# Designing a minibinder for a bacterial heme NO-binding domain

The target, a bacterial heme NO-binding domain-containing protein: MKGIIFTEFLNFVSELYGEDTVDDMLEESALASGGAYTSVGSYPHEEFHSLCQALEHQTQTPVRRILHDFGIRLSVTFVQKYAAFFCRCSHYFDFIESIEDYIHKEVRKLYPDAELPSFKICERTTERLVVEYTSPRRLCALAEGLFEGTALYFDKKVLVQSETCRSEDKTVRFTIDLI

The starting binder, 77 residues in three helices: QSIREVAEDLLEFLREIRREIRESDDHDEDEERIIDALIRLAERALEKIDDEEDREYYTKVLGAITFYLMLFEIFYN

Modelled complex:
């Protein structure tokens, strides 16, 4: 897991709960990193799980809600940083659908044998988009938050629901409804 | 900040990620291939972003790169 997830999570906790909660969370987690991360460094995903469990204990907030709120916060940070790339005249569902075509098409040109995560549009209506995504980590609540927070830039409010497809490829099904 | 300047910042971030992957003892070959492809796509976008005919397309490409980085490939492996 990349260090930027950890650094942004620490910032999120500081903003929401204060620095004392960050310190208490880090002390309880007893991380090998000591809570020192570089944005591009790679760290065990078990450290992130330990942080979430410690924060749940400190705040009495379920990990699922922590991850969902963090996903919103993370998407807002990235969209604001790269706001020049996000055109308001594009429909949110068109943007989500375009990701597979822009990214996986180019990866396959360069590396025809690359194993890519599945990112598949299963259904689209005027008010609903259904996406299947294969992820080894299955951070469903975090991804729900990322979809919700990104939609706000396109002036859309959405309800995002996820369900784990019972398959060996670790597929998650996201239902995105316009409210 | 201009779209070119923001695209240069994204490209620098992607290049830092690629350096870290290559220096890692346990790097994933598919992760490196994906980051390399994102870098090449961002480089192509920078070559074209000042062309009025190509600006809208490559602006969307840069947004897709940004979203892809957030969600699925780089941050969770």
């Amino acid at each position: 897991m990349k260090g930027i997830i950890f650094t942004e999570f620490l910032n999120f906790v500081s903003e929401l709960y204060g620095e004392d909660t960050v310190d208490d969370m880090l002390e309880e987690s007893a991380l090998a990193s000591g809570g020192a991360y570089t944005s591009v460094g790679s760290y065990p995903h078990e450290e992130f799980h330990s942080l979430c469990q410690a924060l749940e204990h400190q705040t009495q907030t379920p990990v699922r809600r922590i991850l969902h709120d963090f996903g919103i916060r993370l998407s807002v940070t990235f969209v604001q940083k790269y706001a020049a790339f996000f055109c308001r005249c594009s429909h949110y569902f068109d943007f989500i659908e375009s990701i597979e075509d822009y990214i996986h098409k180019e990866v396959r040109k360069l590396y025809p044998d690359a194993e890519l995560p599945s990112f598949k549009i299963c259904e689209r209506t005027t008010e609903r988009l259904v996406v299947e995504y294969t992820s080894p980590r299955r951070l469903c609540a975090l991804a729900e938050g990322l979809f919700e927070g990104t939609a706000l830039y396109f002036d859309k409010k959405v309800l995002v629901q996820s369900e784990t497809c019972r398959s060996e490829d670790k597929t998650v099904r996201f239902t995105i409804d316009l409210i | 900040q201009s779209i070119r300047e923001v695209a240069e910042d994204l490209l620098e971030f992607l290049r830092e990620i690629r350096r870290e992957i290559r220096e890692s003892d346990d790097h994933d070959e598919d992760e490196e291939r994906i980051i390399d492809a994102l870098i090449r796509l961002a480089e192509r976008a920078l070559e074209k972003i000042d062309d009025e005919e190509d600006r809208e397309y490559y602006t969307k490409v840069l947004g897709a790169i940004t979203f892809y980085l957030m969600l699925f490939e780089i941050f969770y492996n």

Binder helix 1 lies against target Val40, Tyr82 and Phe85, and helix 2 runs along the target from Ile103 to Leu116. Helix 3 reaches hydrophobic target residues including Phe78, Phe95 and Ile99.

Nothing here was measured: structures and binding effects alike are computed. Each candidate adds mutations to the reference, the best binder so far.

## Candidate 1

What happens with leucine in place of Ala7, which touches target Phe85, and valine in place of Ile74, which grazes target Lys2?

Result: Predicted affinity holds about steady, and the starting binder remains the reference. Leu7 keeps its contact and Val74 meets target Leu139, Leu142 and Leu146, without evident benefit.

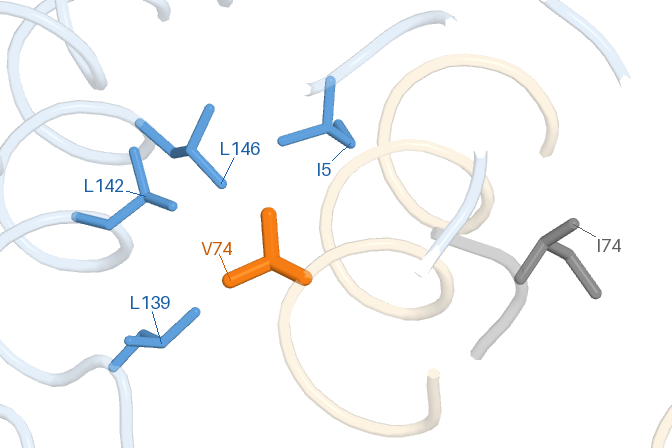
Valine in place of Ile74 near target Leu139, Leu142 and Leu146, with the old binder overlaid on the new pose (old side chain gray, new orange, target blue). Dashes in these pictures mark polar contacts in a single prediction; a bond that most other predictions lack is treated as absent in the text.

## Candidate 2

Glu20 rests on target Val40 and Gly41, and Thr59 on target Phe85. How do valine in place of Glu20 and tyrosine in place of Thr59 fare?

Result: Predicted affinity falls. Val20 keeps both contacts, but Tyr59 hardly reaches Phe85, so its ring may fit poorly.

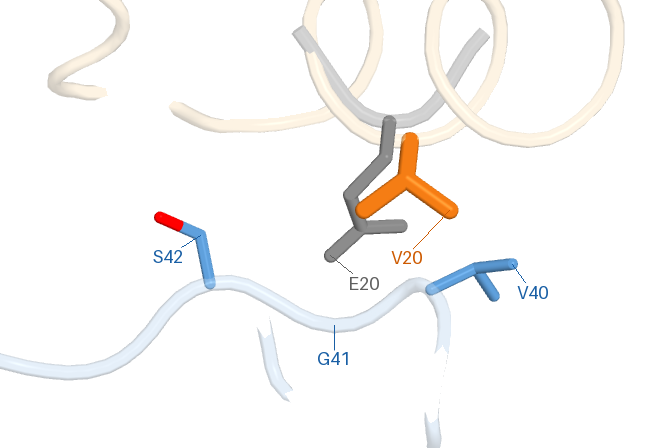
Valine in place of Glu20, beside target Val40, Gly41 and Ser42.

## Candidate 3

Val61 touches target Tyr102, and Leu62 target Phe85. What about histidine in place of Val61 and tryptophan in place of Leu62?

Result: Predicted affinity falls sharply. Both partners are retained, so the contacts offer no explanation; the rings may be too bulky.

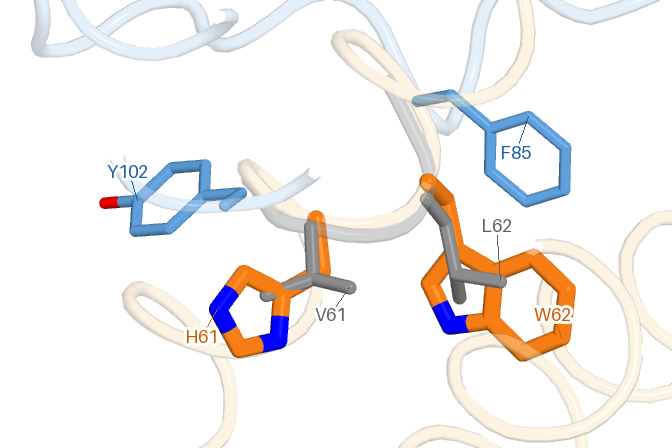
Histidine in place of Val61 and tryptophan in place of Leu62, with target Tyr102 and Phe85.

## Candidate 4

Asp30 sits near the like-charged target Glu115, and Arg33 against target Tyr111. What follows from asparagine in place of Asp30 and lysine in place of Arg33?

Result: Predicted affinity rises, and this becomes the reference. Asn30 hydrogen-bonds to the Glu115 backbone, while Lys33 adds a salt bridge to target Asp113. Together they probably suit this acidic loop better.

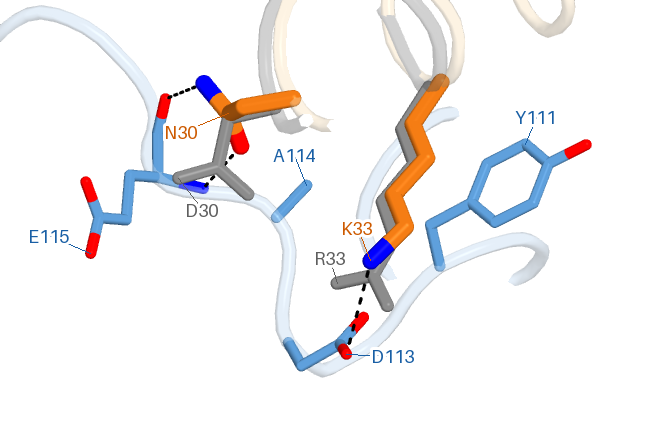
Asparagine in place of Asp30 and lysine in place of Arg33, with target Tyr111, Asp113 and Glu115.

## Candidate 5

Met70 contacts target Leu74, Ser75, Phe78 and Leu146; Glu73 contacts target Lys2. How does the binder take tyrosine in place of Met70 and arginine in place of Glu73?

Result: The pair lowers predicted affinity. Tyr70 keeps only Leu74 and Phe78, and Arg73 brings positive charge to Lys2. Either could be costly.

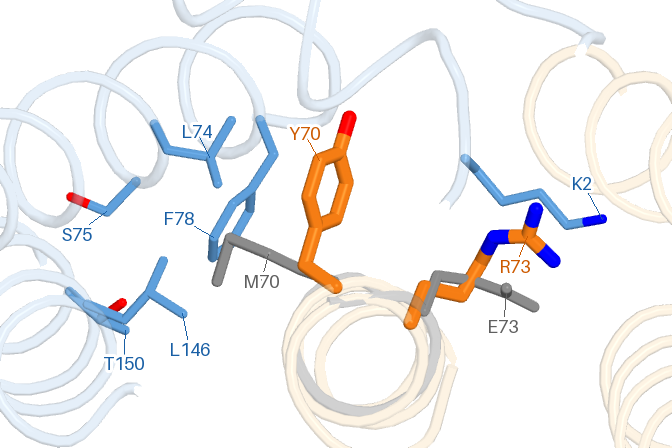
Tyrosine in place of Met70 and arginine in place of Glu73, with target Phe78 and Lys2.

## Candidate 6

Glu16 skims target Val40, while Glu20 touches target Val40 and Gly41. What does arginine in place of each do?

Result: Predicted affinity falls. Arg16 finds no lasting partner, and Arg20 approaches target Lys2, which likely repels it.

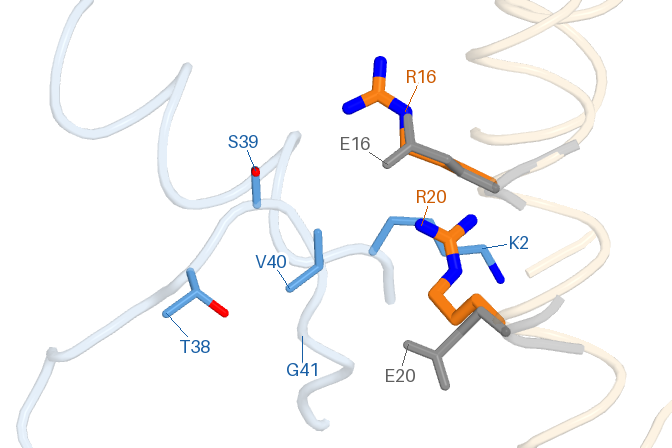
Arginine in place of Glu16 and Glu20, near target Lys2 and Val40.

## Candidate 7

Thr66 touches target Tyr82 and Phe86, and Met70 lies among target Leu74, Ser75, Phe78 and Leu146. What comes of alanine in place of Thr66 and leucine in place of Met70?

Result: A rise in predicted affinity makes this the reference. Ala66 meets target Phe78, Tyr82 and Phe85, Leu70 keeps Phe78, and binder Phe67 now reaches it too. Compact nonpolar side chains may seat the helix better against these rings.

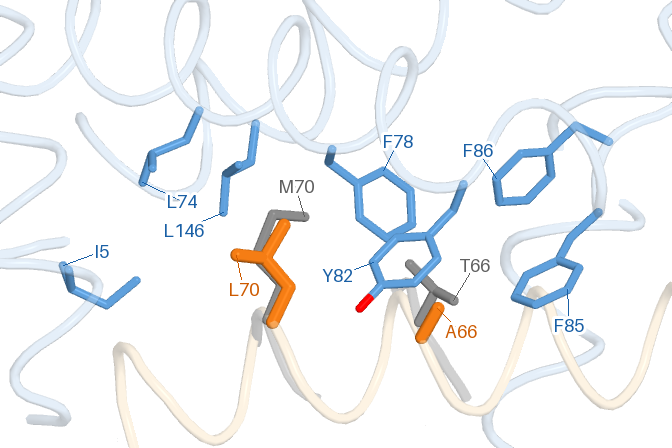
Alanine in place of Thr66 and leucine in place of Met70, with target Phe78, Tyr82 and Phe85.

## Candidate 8

Leu62 leans on target Phe85. Glu73 touches target Lys2 and Ile5 and shares a backbone hydrogen bond with Lys2. What about threonine in place of Leu62 and tyrosine in place of Glu73?

Result: Predicted affinity falls steeply. Thr62 still touches Phe85, but binder Leu10 no longer does, and Tyr73 loses Ile5 and the hydrogen bond. Both sites may have loosened.

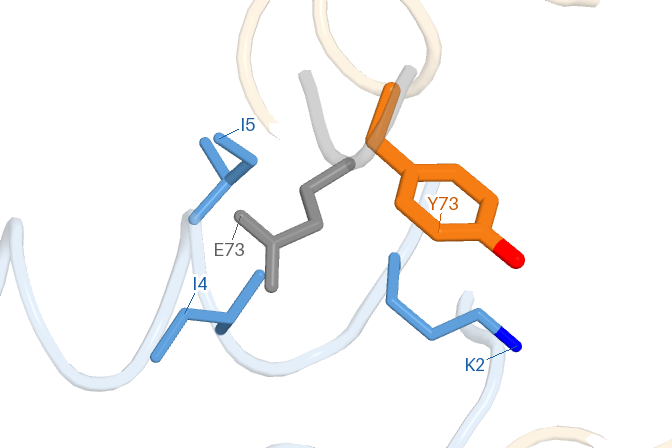
Tyrosine in place of Glu73, with target Lys2, Ile4 and Ile5.

## Candidate 9

Arg44 forms a salt bridge with target Glu106, and Ile65 touches target Ile103. What is the effect of alanine in place of Arg44 and glutamine in place of Ile65?

Result: Predicted affinity barely moves, and the reference stays. Gln65 still touches Ile103, while Ala44 loses the bridge, suggesting it is dispensable.

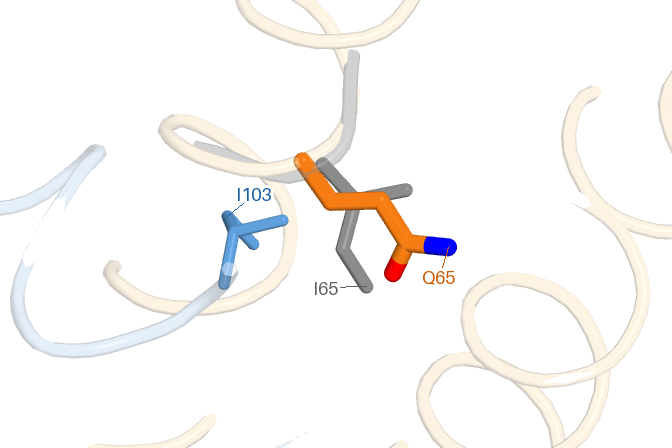
Glutamine in place of Ile65, beside target Ile103.

## Candidate 10

Glu20 contacts target Val40 and Gly41; Ala66 contacts target Phe78, Tyr82 and Phe85. How do methionine in place of Glu20 and glycine in place of Ala66 fare?

Result: There is a large fall in predicted affinity. Met20 keeps only Val40, and Gly66 merely brushes Phe78. Glycine probably leaves a gap and may destabilize the helix.

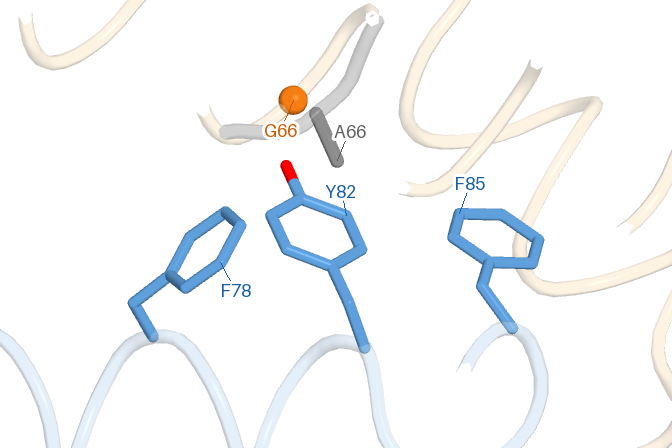
Glycine in place of Ala66, facing target Phe78, Tyr82 and Phe85.

## Candidate 11

Lys33 touches target Tyr111 and pairs with target Asp113; Tyr76 grazes target Met1, His45 and Pro117. What happens with methionine in place of Lys33 and alanine in place of Tyr76?

Result: Predicted affinity falls. Ala76 settles on Pro117, and Met33 touches target Tyr111 and Ala114. The missing salt bridge is a plausible cause.

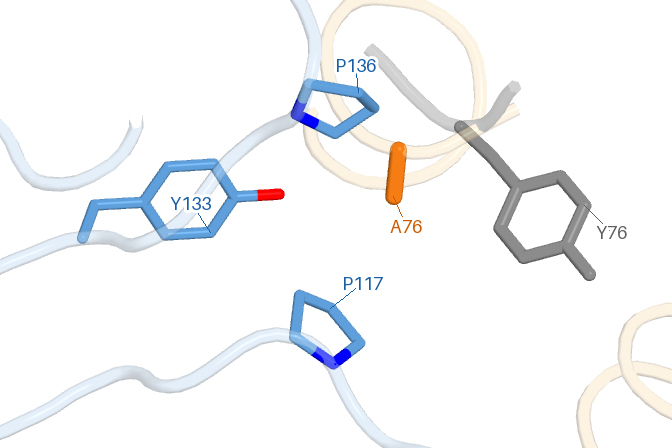
Alanine in place of Tyr76, near target Pro117, Tyr133 and Pro136.

## Candidate 12

Glu20 lies on target Val40 and Gly41, and Leu71 on target Phe119 and Tyr133. What do alanine in place of Glu20 and proline in place of Leu71 do?

Result: Predicted affinity falls a long way. Ala20 loses Gly41, and Pro71 trades both rings for target Leu146. Lacking a backbone NH, proline likely distorts helix 3.

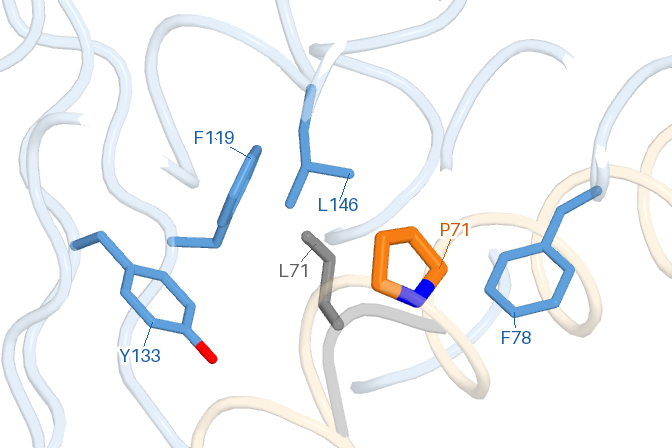
Proline in place of Leu71, with target Phe119, Tyr133 and Leu146.

## Candidate 13

Lys33 engages target Tyr111 and Asp113, and Glu73 target Lys2 and Ile5. What about glutamate in place of Lys33 and histidine in place of Glu73?

Result: Down goes predicted affinity. His73 keeps its partners and adds target Ile4, but gives up negative charge beside Lys2. Glu33 loses the bridge to Asp113. Either charge change could matter.

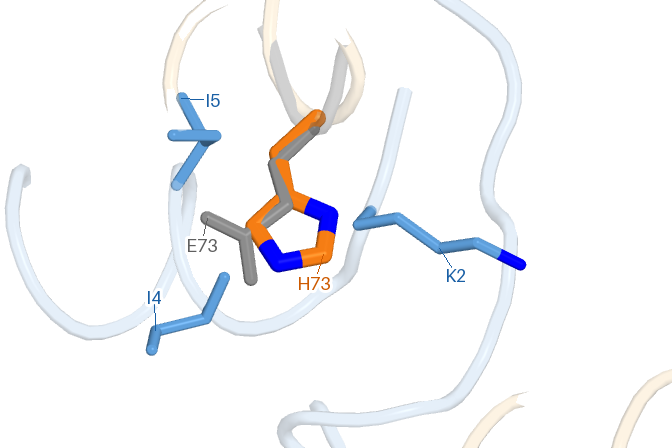
Histidine in place of Glu73, with target Lys2, Ile4 and Ile5.

## Candidate 14

Ile65 touches target Ile103, and Phe75 sits among target Tyr133, Ser135, Leu139 and Ala143. What follows from tyrosine in place of Ile65 and arginine in place of Phe75?

Result: Predicted affinity falls heavily. Tyr65 adds target Tyr102, while Arg75 leaves Leu139 and Ala143 for target Pro117 and Thr134, still touching Tyr133. Charge probably suits the largely nonpolar pocket poorly.

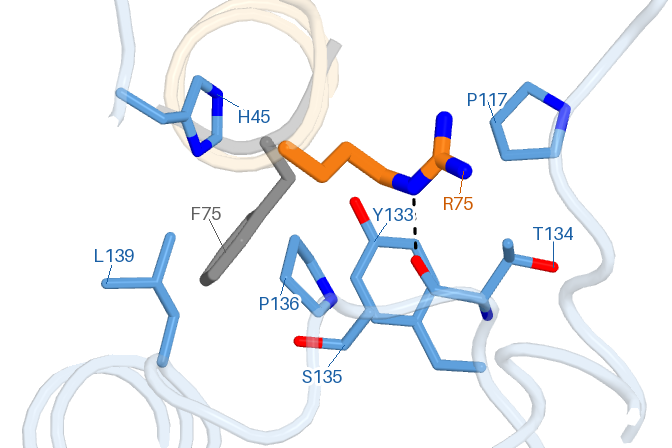
Arginine in place of Phe75, with target Pro117, Tyr133, Thr134 and Leu139.

## Candidate 15

Leu70 touches target Phe78, and Phe75 target Tyr133, Ser135, Leu139 and Ala143. How do alanine in place of Leu70 and methionine in place of Phe75 compare?

Result: Predicted affinity falls. Ala70 touches target Phe78 and Leu146. Met75 keeps Tyr133 and Leu139 and hydrogen-bonds to Ser135 through its backbone, but loses Ala143. The smaller side chains may fill their spaces less well.

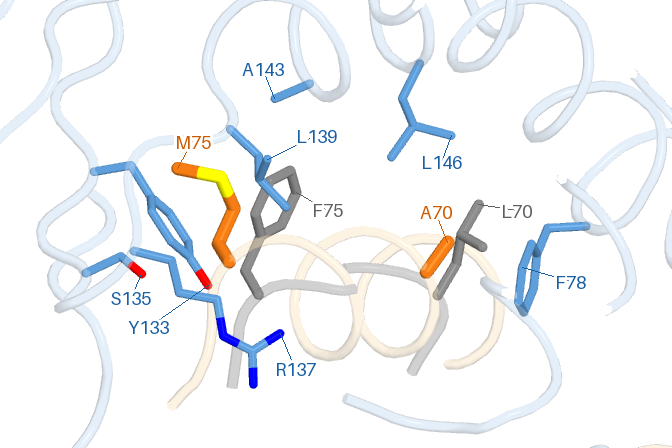
Alanine in place of Leu70 and methionine in place of Phe75, with target Phe78, Tyr133 and Leu139.

## Candidate 16

Ile34 touches target Leu116. Ile74 contacts target Ile5, Leu74 and Leu142, and its backbone hydrogen-bonds to target His45. What comes of tyrosine in place of Ile34 and leucine in place of Ile74?

Result: The fall in predicted affinity is large. Tyr34 adds target Pro117. The new leucine keeps Ile5 but otherwise shifts to target Lys2, Ile4 and Phe78. Added bulk at 34 or altered branching at 74 may displace the binder.

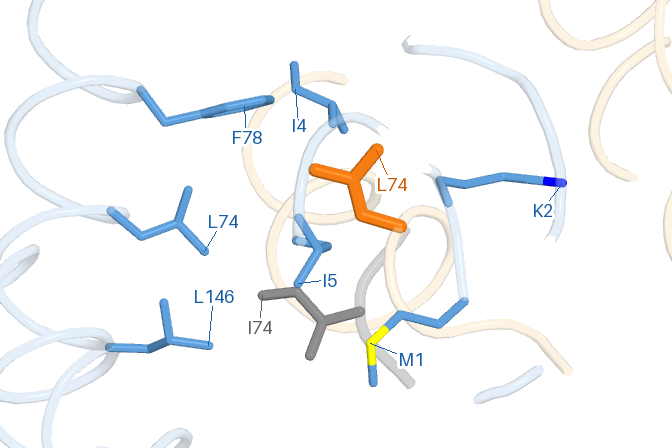
Leucine in place of Ile74, with target Lys2, Ile4, Ile5 and Phe78.

## Candidate 17

Ile34 rests on target Leu116, and Ala64 on target Tyr102 and Ile103. What about alanine in place of Ile34 and glutamine in place of Ala64?

Result: Predicted affinity falls. Ala34 scarcely reaches Leu116, and Gln64 turns to target Phe95, Ser98 and Ile99. Lost packing or a polar group in mostly nonpolar surroundings could explain it.

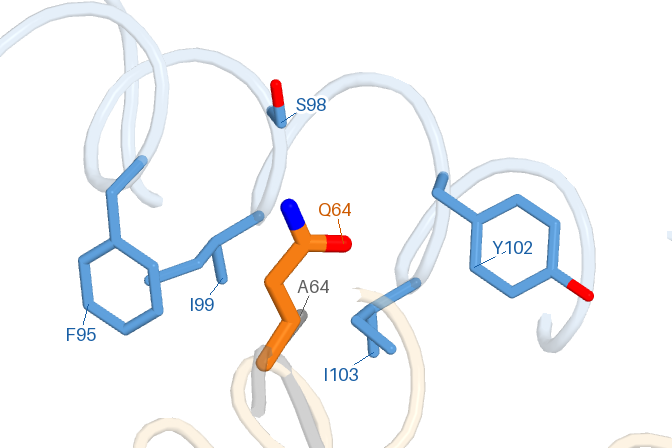
Glutamine in place of Ala64, with target Phe95, Ser98, Ile99 and Tyr102.

## What the target wants

Candidate 7 is the best overall, carrying Asn30, Lys33, Ala66 and Leu70. Its predicted affinity is far above the starting binder's, and its modelled interface is confident.

The final sequence: QSIREVAEDLLEFLREIRREIRESDDHDENEEKIIDALIRLAERALEKIDDEEDREYYTKVLGAIAFYLLLFEIFYN

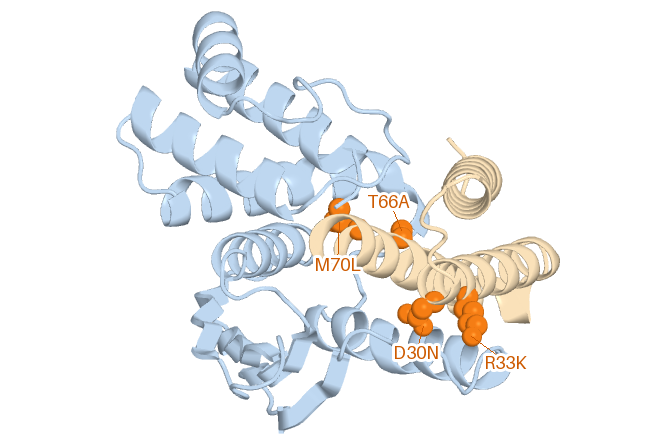
The final complex, target pale blue and binder pale orange, with mutated side chains as orange spheres.

Mutations came in pairs, so individual preferences are inferences. The predictions favor a well-fitted hydrophobic helix 3: leucine at 62 against target Phe85, alanine at 64 and 66, leucine at 70 and 71, isoleucine at 74, and phenylalanine at 75 beside target Tyr133 and Leu139. Binder Phe67 and Tyr68 pack around target Ile99, though neither was varied.

Elsewhere they favor neutral asparagine at 30 and positive lysine at 33 facing the target's acidic loop, isoleucine at 34 on target Leu116, and glutamate at 20 and 73. They disfavor positive charge near target Lys2, glycine or proline within helix 3, and large rings replacing aliphatic side chains, apart from no clear cost being assignable to any one ring alone. Position 7 and the salt bridge from position 44 appear more forgiving.